# Tuning a nanobody against the Rufibacter sediminis Imm27 family immunity protein

The target is the Imm27 family immunity protein from Rufibacter sediminis.

Target sequence: MRSLYKISLSGRMKLKKEEKELIGHWRVDGMLMKLDDVSQRIKELTESHLLKIATDESGWKVLYKDQEDGRFWELVYSESQMHGGGAPTLVHLSEAEAKESYMVVS

Starting nanobody, numbered sequentially rather than by an antibody scheme: QVQLQESGGGLVQAGGSLRLSCAASGSIADAEFYTWYRQAPGKQREWVATMQSGGFVRYASSVEGRFTLSRDNAKNTVYLQMNSLKPEDTAVYYCNLEKDGTLYWGQGTQVTVSS

Co-folded model of the target and the binder:
């Protein structure tokens, strides 16, 4: 169990070079609405791997940086009119896009 | 599991105000989102407002400037202050909480706005 857990967690805790976007969704699970596995991976990445850099003026978008490769990632929410605050989406931003949107210094 | 109970609905004349409460059976402080929906007879459920854990709120355009979403973590209660009420605000209002990736719903409270 330890090795399976470590392999699964390790694979989920990094963003691959070819990844540009992670899109979460709500799903029905029995009688409940729950966030999907991609949503859970986004939560784990934003809590343990990615560095929070800034929040936009609205407070609803959050900029993160992957310290392993320097890429910027933006957390936003979709489907909020359907389900609570919405499902998370994590999208790659270029350095120029991050500076424009969050007024940060690289 | 979290149980939600709305209260504070009733009959009010147009231009009046109501404050809805949503009491939770447990802590609301660790919830990700706090939402109000409403549903008029024969219509689809309509999103009204959502607050994120950090306190920022988004409102539907139909209610912005008139409604205020707030919460009191010590009382485990979410509020919707409704001012300048219009007949088209008549609906059953539902509280919704997103906690640990799961949605929880209240039973609803009726708001009726007469002209």
């Amino acid at each position: 169990m330890r090795s399976l857990y470590k392999i699964s967690l390790s694979g989920r805790m990094k963003l691959k070079k070819e990844e540009k976007e992670l899109i979460g969704h709500w799903r029905v699970d029995g009688m409940l609405m729950k966030l999907d596995d991609v949503s859970q991976r986004i939560k784990e990445l934003t809590e343990s791997h990615l560095l929070k850099i800034a929040t936009d003026e609205s407070g609803w978008k959050v900029l993160y940086k992957d310290q392993e490769d320097g890429r910027f990632w933006e957390l936003v929410y979709s489907e909020s009119q359907m389900h609570g605050g919405g499902a998370p989406t994590l999208v790659h931003l270029s350095e120029a896009e991050a500076k424009e949107s969050y007024m940060v210094v690289s | 599991q979290v149980q939600l109970q709305e209260s504070g609905g009733g009959l009010v004349q147009a231009g009046g105000s109501l404050r809805l409460s949503c009491a939770a059976s447990g802590s609301i402080a660790d919830a990700e989102f706090y939402t109000w929906y409403r549903q008029a007879p024969g219509k689809q459920r309509e999103w009204v407002a959502t607050m994120q854990s950090g306190g920022f709120v988004r409102y539907a355009s139909s209610v912005e400037g008139r409604f205020t979403l707030s919460r009191d973590n010590a009382k485990n209660t979410v509020y919707l202050q409704m001012n300048s009420l219009k007949p088209e605000d008549t609906a059953v209002y539902y509280c919704n909480l997103e906690k640990d990736g799961t949605l929880y719903w209240g039973q609803g409270t009726q708001v009726t706005v007469s002209s």

Every structure and binding verdict here comes from computation, not from experiment.

## Step 1: valine in place of Thr102, phenylalanine in place of Leu103

With these two CDR3 substitutions, the binder is a weaker predicted hit than the starting design, which remains the reference (the best design so far). In the reference, Thr102 rests on target Leu32, while Leu103 lies against target Trp26, Met33 and His83 and forms a backbone hydrogen bond with Met33. The variant cannot be placed reliably, so crowding by the larger ring is only a guess.

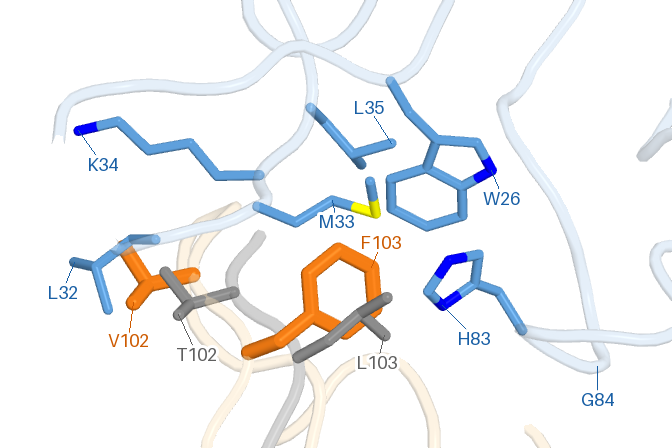
Valine at 102 and phenylalanine at 103 near target Trp26, Leu32, Met33 and His83, with old side chains gray, new ones orange and target residues blue. These views use one predicted model apiece and draw its polar contacts as dashes; only those that persist from model to model count as bonds in the text.

## Step 2: isoleucine in place of both Thr35 and Leu103

This variant is predicted to be a far weaker binder than the reference. Thr35 in CDR1 only grazes target Gly84 and Gly85, while isoleucine at 103 moves the side chain's branch closer to a backbone that pairs with target Met33. No dependable binding mode emerges, and either substitution could be responsible.

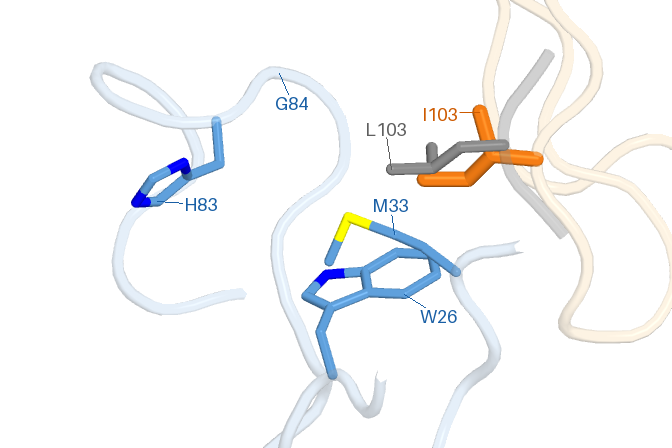
Isoleucine in place of Leu103, near target Trp26, Met33 and His83.

## Step 3: threonine in place of Arg58, asparagine in place of Thr102

With this pair, predicted affinity falls far below the reference. Arg58 in CDR2 lies against target Trp60 and hydrogen-bonds to target Ser80, a reach threonine probably lacks. However, the neighbor of target Leu32 also changes, and the variant's placement is too uncertain to separate the effects.

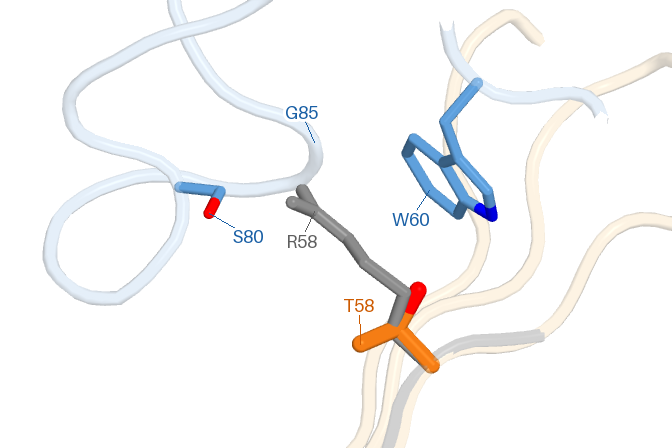
Threonine in place of Arg58, laid onto the earlier design's pose beside target Trp60 and Ser80.

## Step 4: aspartate in place of Gly101

Against this target, the aspartate variant is modelled as a worse binder than the reference. It keeps glycine's backbone hydrogen bond to target Leu35, adds packing against that residue and forms a salt bridge with target Lys43. These gains do not explain the result, though the cost of stripping water from a carboxylate may outweigh them.

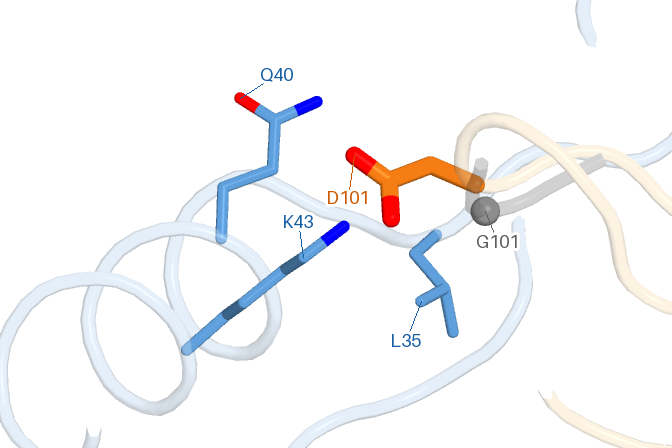
Aspartate in place of Gly101, with target Leu35, Gln40 and Lys43.

## Step 5: glutamine in place of Phe33, asparagine in place of Thr35

The predicted grip of this CDR1 variant loosens sharply. The reference's Phe33 ring sits against target Trp60, Tyr77 and Gly85, a largely aromatic patch that a polar amide would plausibly suit poorly. The variant has no trustworthy pose, and Asn35 may share the blame.

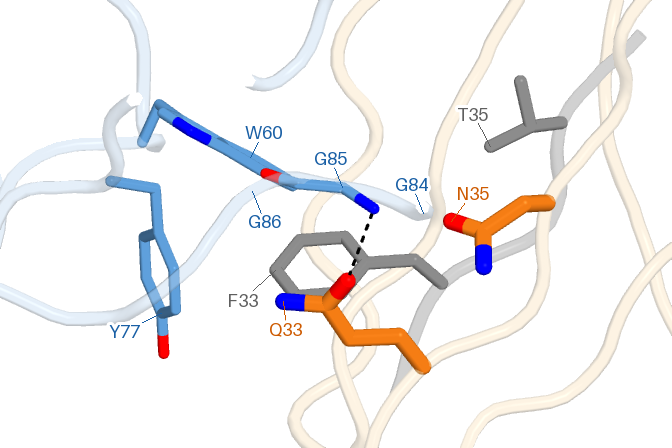
Glutamine at 33 and asparagine at 35, near target Trp60, Tyr77 and Gly85.

## Step 6: valine in place of Glu98, leucine in place of Gly101

According to the model, this pair likely enhances binding, and it becomes the reference. Val98 touches target Trp26 as glutamate did, but without putting a charge beside the ring. Leu101 keeps the backbone hydrogen bond to target Leu35 and adds side-chain contact with target Leu35, Gln40 and Lys43. Both plausibly improve nonpolar packing, so neither can take the credit alone.

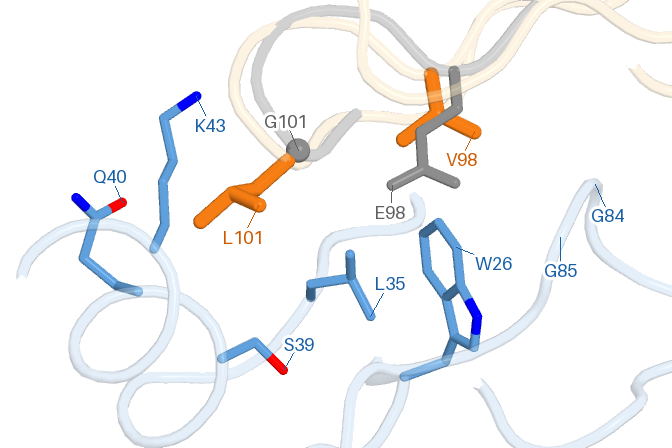
Valine at 98 and leucine at 101, with target Trp26, Leu35, Gln40 and Lys43.

## Step 7: threonine in place of Val57, glutamine in place of Leu103

This binder is predicted to be a comparable hit to the reference, and neither substitution is kept. Position 57 only brushes target Trp60 either way. Gln103 preserves leucine's packing against target Trp26 and Met33 and its backbone hydrogen bond, suggesting that the site tolerates a flexible polar side chain.

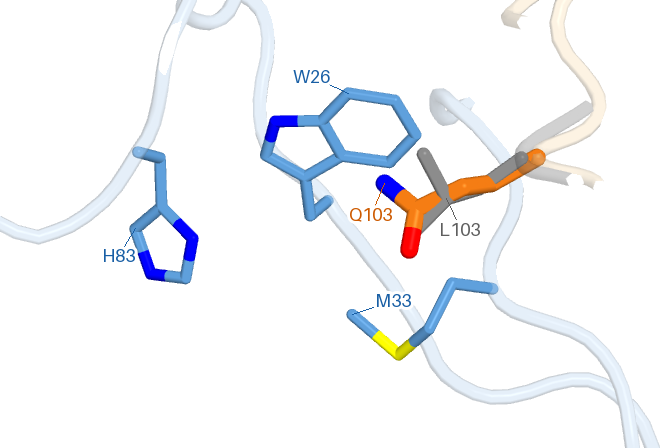
Glutamine in place of Leu103, beside target Trp26 and Met33.

## Step 8: tryptophan in place of Phe33, phenylalanine in place of Leu103

This variant is a far weaker binder than the reference in the prediction. Both side chains grow, one facing target Trp60 and Tyr77, the other target Trp26 and Met33. Overfilling is plausible, but there is no reliable complex to confirm it.

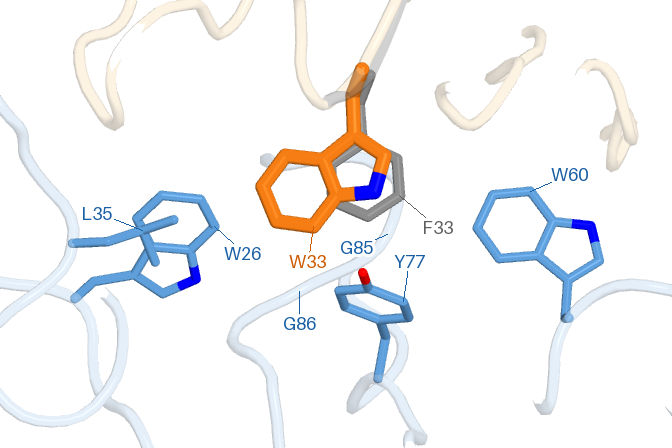
Tryptophan in place of Phe33, near target Trp60, Tyr77 and Gly85.

## Step 9: methionine in place of Gln52, phenylalanine in place of Val98

Relative to the reference, this pair greatly lowers computed affinity. Gln52 rests on target Trp60 and hydrogen-bonds to the backbone of target Gly59, a bond methionine is ill equipped to make. Phenylalanine also needs much more room than valine beside target Trp26. With the variant's position unresolved, both explanations remain conjecture.

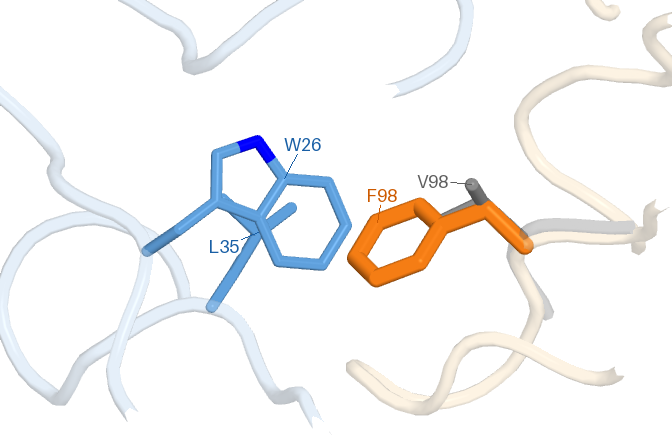
Phenylalanine in place of Val98, laid onto the earlier design's pose near target Trp26 and Leu35.

## Step 10: aspartate in place of Phe33

The Asp33 variant is expected to be a far worse binder than the reference. Aspartate loses the ring's contacts with target Trp60 and Tyr77 and merely skims target Gly85 and Gly86. Elsewhere, binder Phe56 loses target Ser58 and binder Leu101 loses target Lys43, although binder Tyr37 gains target His83. This single substitution isolates the value of Phe33, whose ring seems to help seat the wider interface.

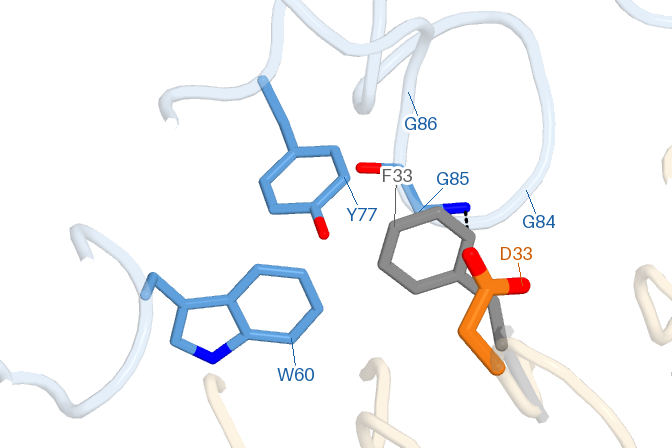
Aspartate in place of Phe33, with target Trp60, Tyr77, Gly85 and Gly86.

## Step 11: asparagine in place of Gln52

The modelled grip tightens, and Asn52 joins Val98 and Leu101 in the reference. Like glutamine, asparagine hydrogen-bonds to the backbone of target Gly59 and lies against target Trp60. The unchanged contacts offer no explanation, but a shorter amide may give up less freedom on binding.

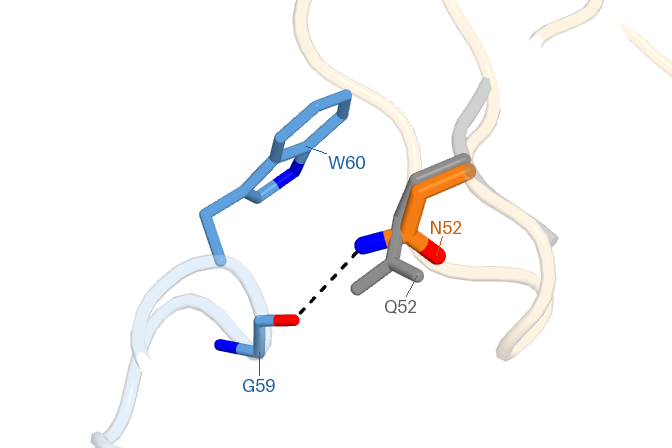
Asparagine in place of Gln52, beside target Gly59 and Trp60.

## Step 12: valine in place of both Leu101 and Thr102

The model indicates that this pair likely diminishes binding. Val101 keeps the backbone bond and contact with target Leu35 and Gln40, but no longer reaches target Lys43. Position 102, which now rests on target Lys34, does so with either residue. Lost reach at 101 is a reasonable suspect, though it is not isolated.

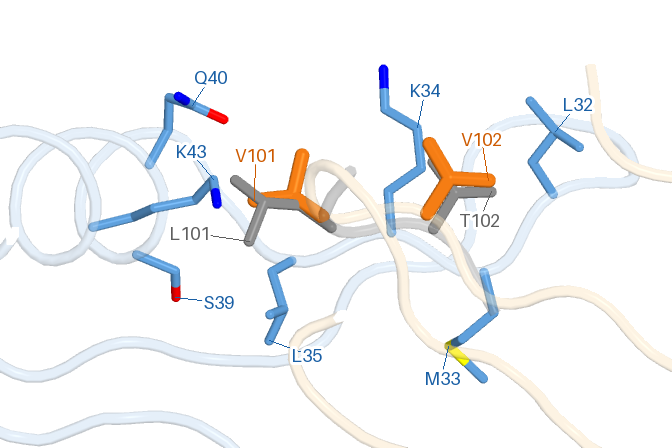
Valines at 101 and 102, near target Lys34, Leu35, Gln40 and Lys43.

## Step 13: isoleucine in place of Phe33, aspartate in place of Leu101

This binder is a far weaker predicted hit than the reference. Ile33 retains target Trp60 but loses Tyr77 and Gly85. Asp101 keeps its hold on target Leu35, trading packing against target Gln40 and Lys43 for a salt bridge to that lysine. Binder Arg58 gains a salt bridge with target Glu79, while framework Tyr37 and Trp47 lose target Gln81. The new charge pairs apparently cannot repay these losses.

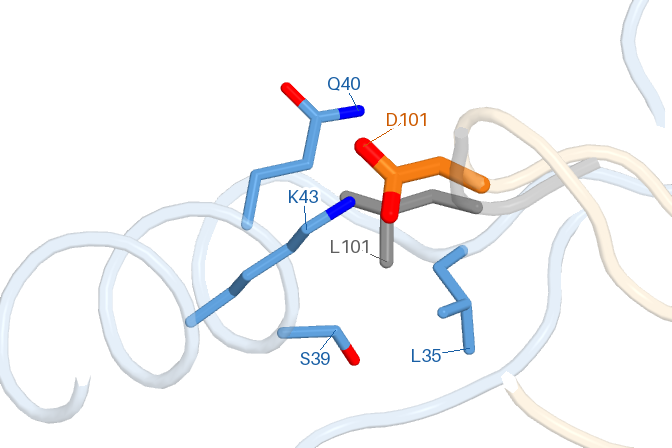
Aspartate in place of Leu101, with target Leu35, Gln40 and Lys43.

## Step 14: phenylalanine in place of Arg58

The Phe58 variant is computed to be a weaker binder than the reference. Both side chains lie against target Trp60, now arginine's only partner, so the contacts leave the drop unexplained. A flexible, positively charged side chain may suit that indole better than a neutral ring does.

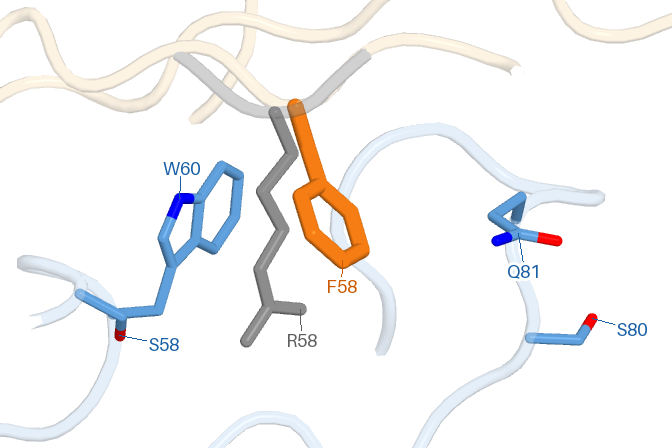
Phenylalanine in place of binder Arg58, near target Trp60 and Ser80.

## Step 15: glutamine in place of Leu101

With glutamine here, predicted affinity is about level with the reference, and leucine stays. Gln101 keeps the backbone bond and spans target Leu35, Gln40 and Lys43, suggesting that reach matters more than a purely nonpolar tip. Elsewhere, binder Leu103 gains target His83, binder Glu32 loses its salt bridge to target Lys43, and binder Thr35 leaves target Gly84.

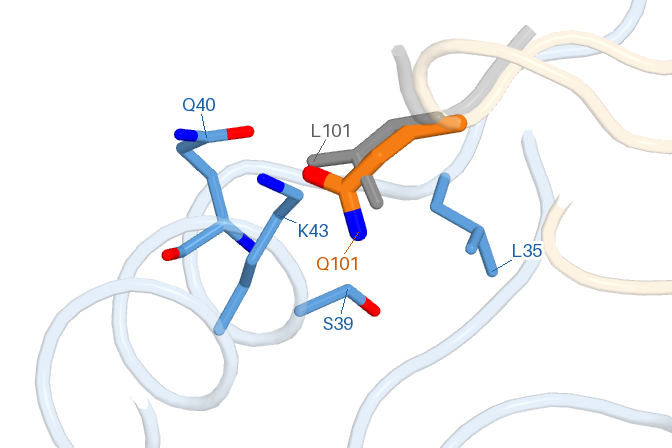
Glutamine in place of Leu101, beside target Leu35, Gln40 and Lys43.

## Step 16: tyrosine in place of Arg58

Against this target, the tyrosine variant is predicted to be a worse binder than the reference. It still meets target Trp60, so again no lost contact accounts for the result. Both rings fall short, consistent with a preference for arginine's charge or flexibility.

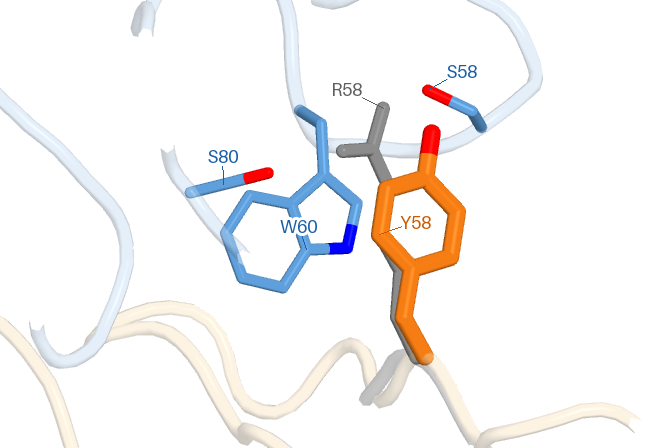
Tyrosine in place of binder Arg58, near target Trp60 and Ser80.

## Step 17: threonine in place of Phe33, glutamine in place of Leu101

The predicted grip loosens, and the reference stands. Thr33 gives up target Trp60, Tyr77 and Gly85, instead touching target Gly84 and hydrogen-bonding to its backbone. Gln101 holds target Leu35 and Gln40 but here misses Lys43. Binder Tyr37 gains target Met82, and binder Thr35 loses target Gly84. Since Gln101 alone is about neutral, the missing ring is the likelier cause.

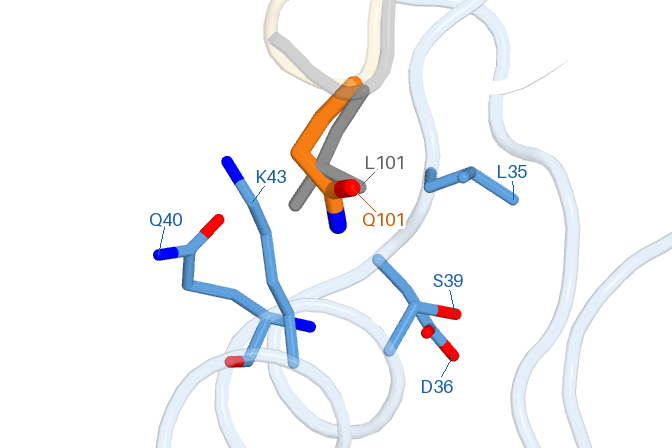
Glutamine in place of Leu101, near target Leu35, Gln40 and Lys43.

## The resulting design

The best design is that of step 11, with asparagine in place of Gln52, valine in place of Glu98 and leucine in place of Gly101. It is predicted to bind far better than the start, with moderate confidence in the modelled interface.

Final sequence: QVQLQESGGGLVQAGGSLRLSCAASGSIADAEFYTWYRQAPGKQREWVATMNSGGFVRYASSVEGRFTLSRDNAKNTVYLQMNSLKPEDTAVYYCNLVKDLTLYWGQGTQVTVSS

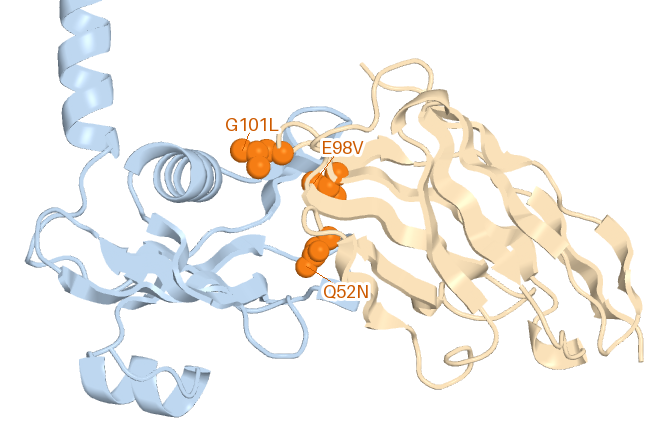
The final complex, with the target pale blue, the binder pale orange and the side chains that differ from the start as orange spheres.

## What this target wants from a binder

Around target Trp60, the predictions favor phenylalanine at binder position 33, which also reaches target Tyr77, a short amide at 52 to bond with the target Gly59 backbone, and arginine at 58. Framework Tyr37 and Trp47 add contacts with target Gln81, though neither is varied.

In CDR3, the favored design pairs the backbones of 101 and 103 with target Leu35 and Met33. It combines a small nonpolar residue at 98, against target Trp26, with an uncharged one at 101 long enough to reach target Lys43, either leucine or glutamine. Leucine suits 103, where glutamine also appears tolerated.

The predictions disfavor replacing Phe33, putting phenylalanine or tyrosine at 58, and using aspartate at 101 despite its salt bridge. Phenylalanine at 98 or 103 also looks risky, although that evidence comes only from paired substitutions.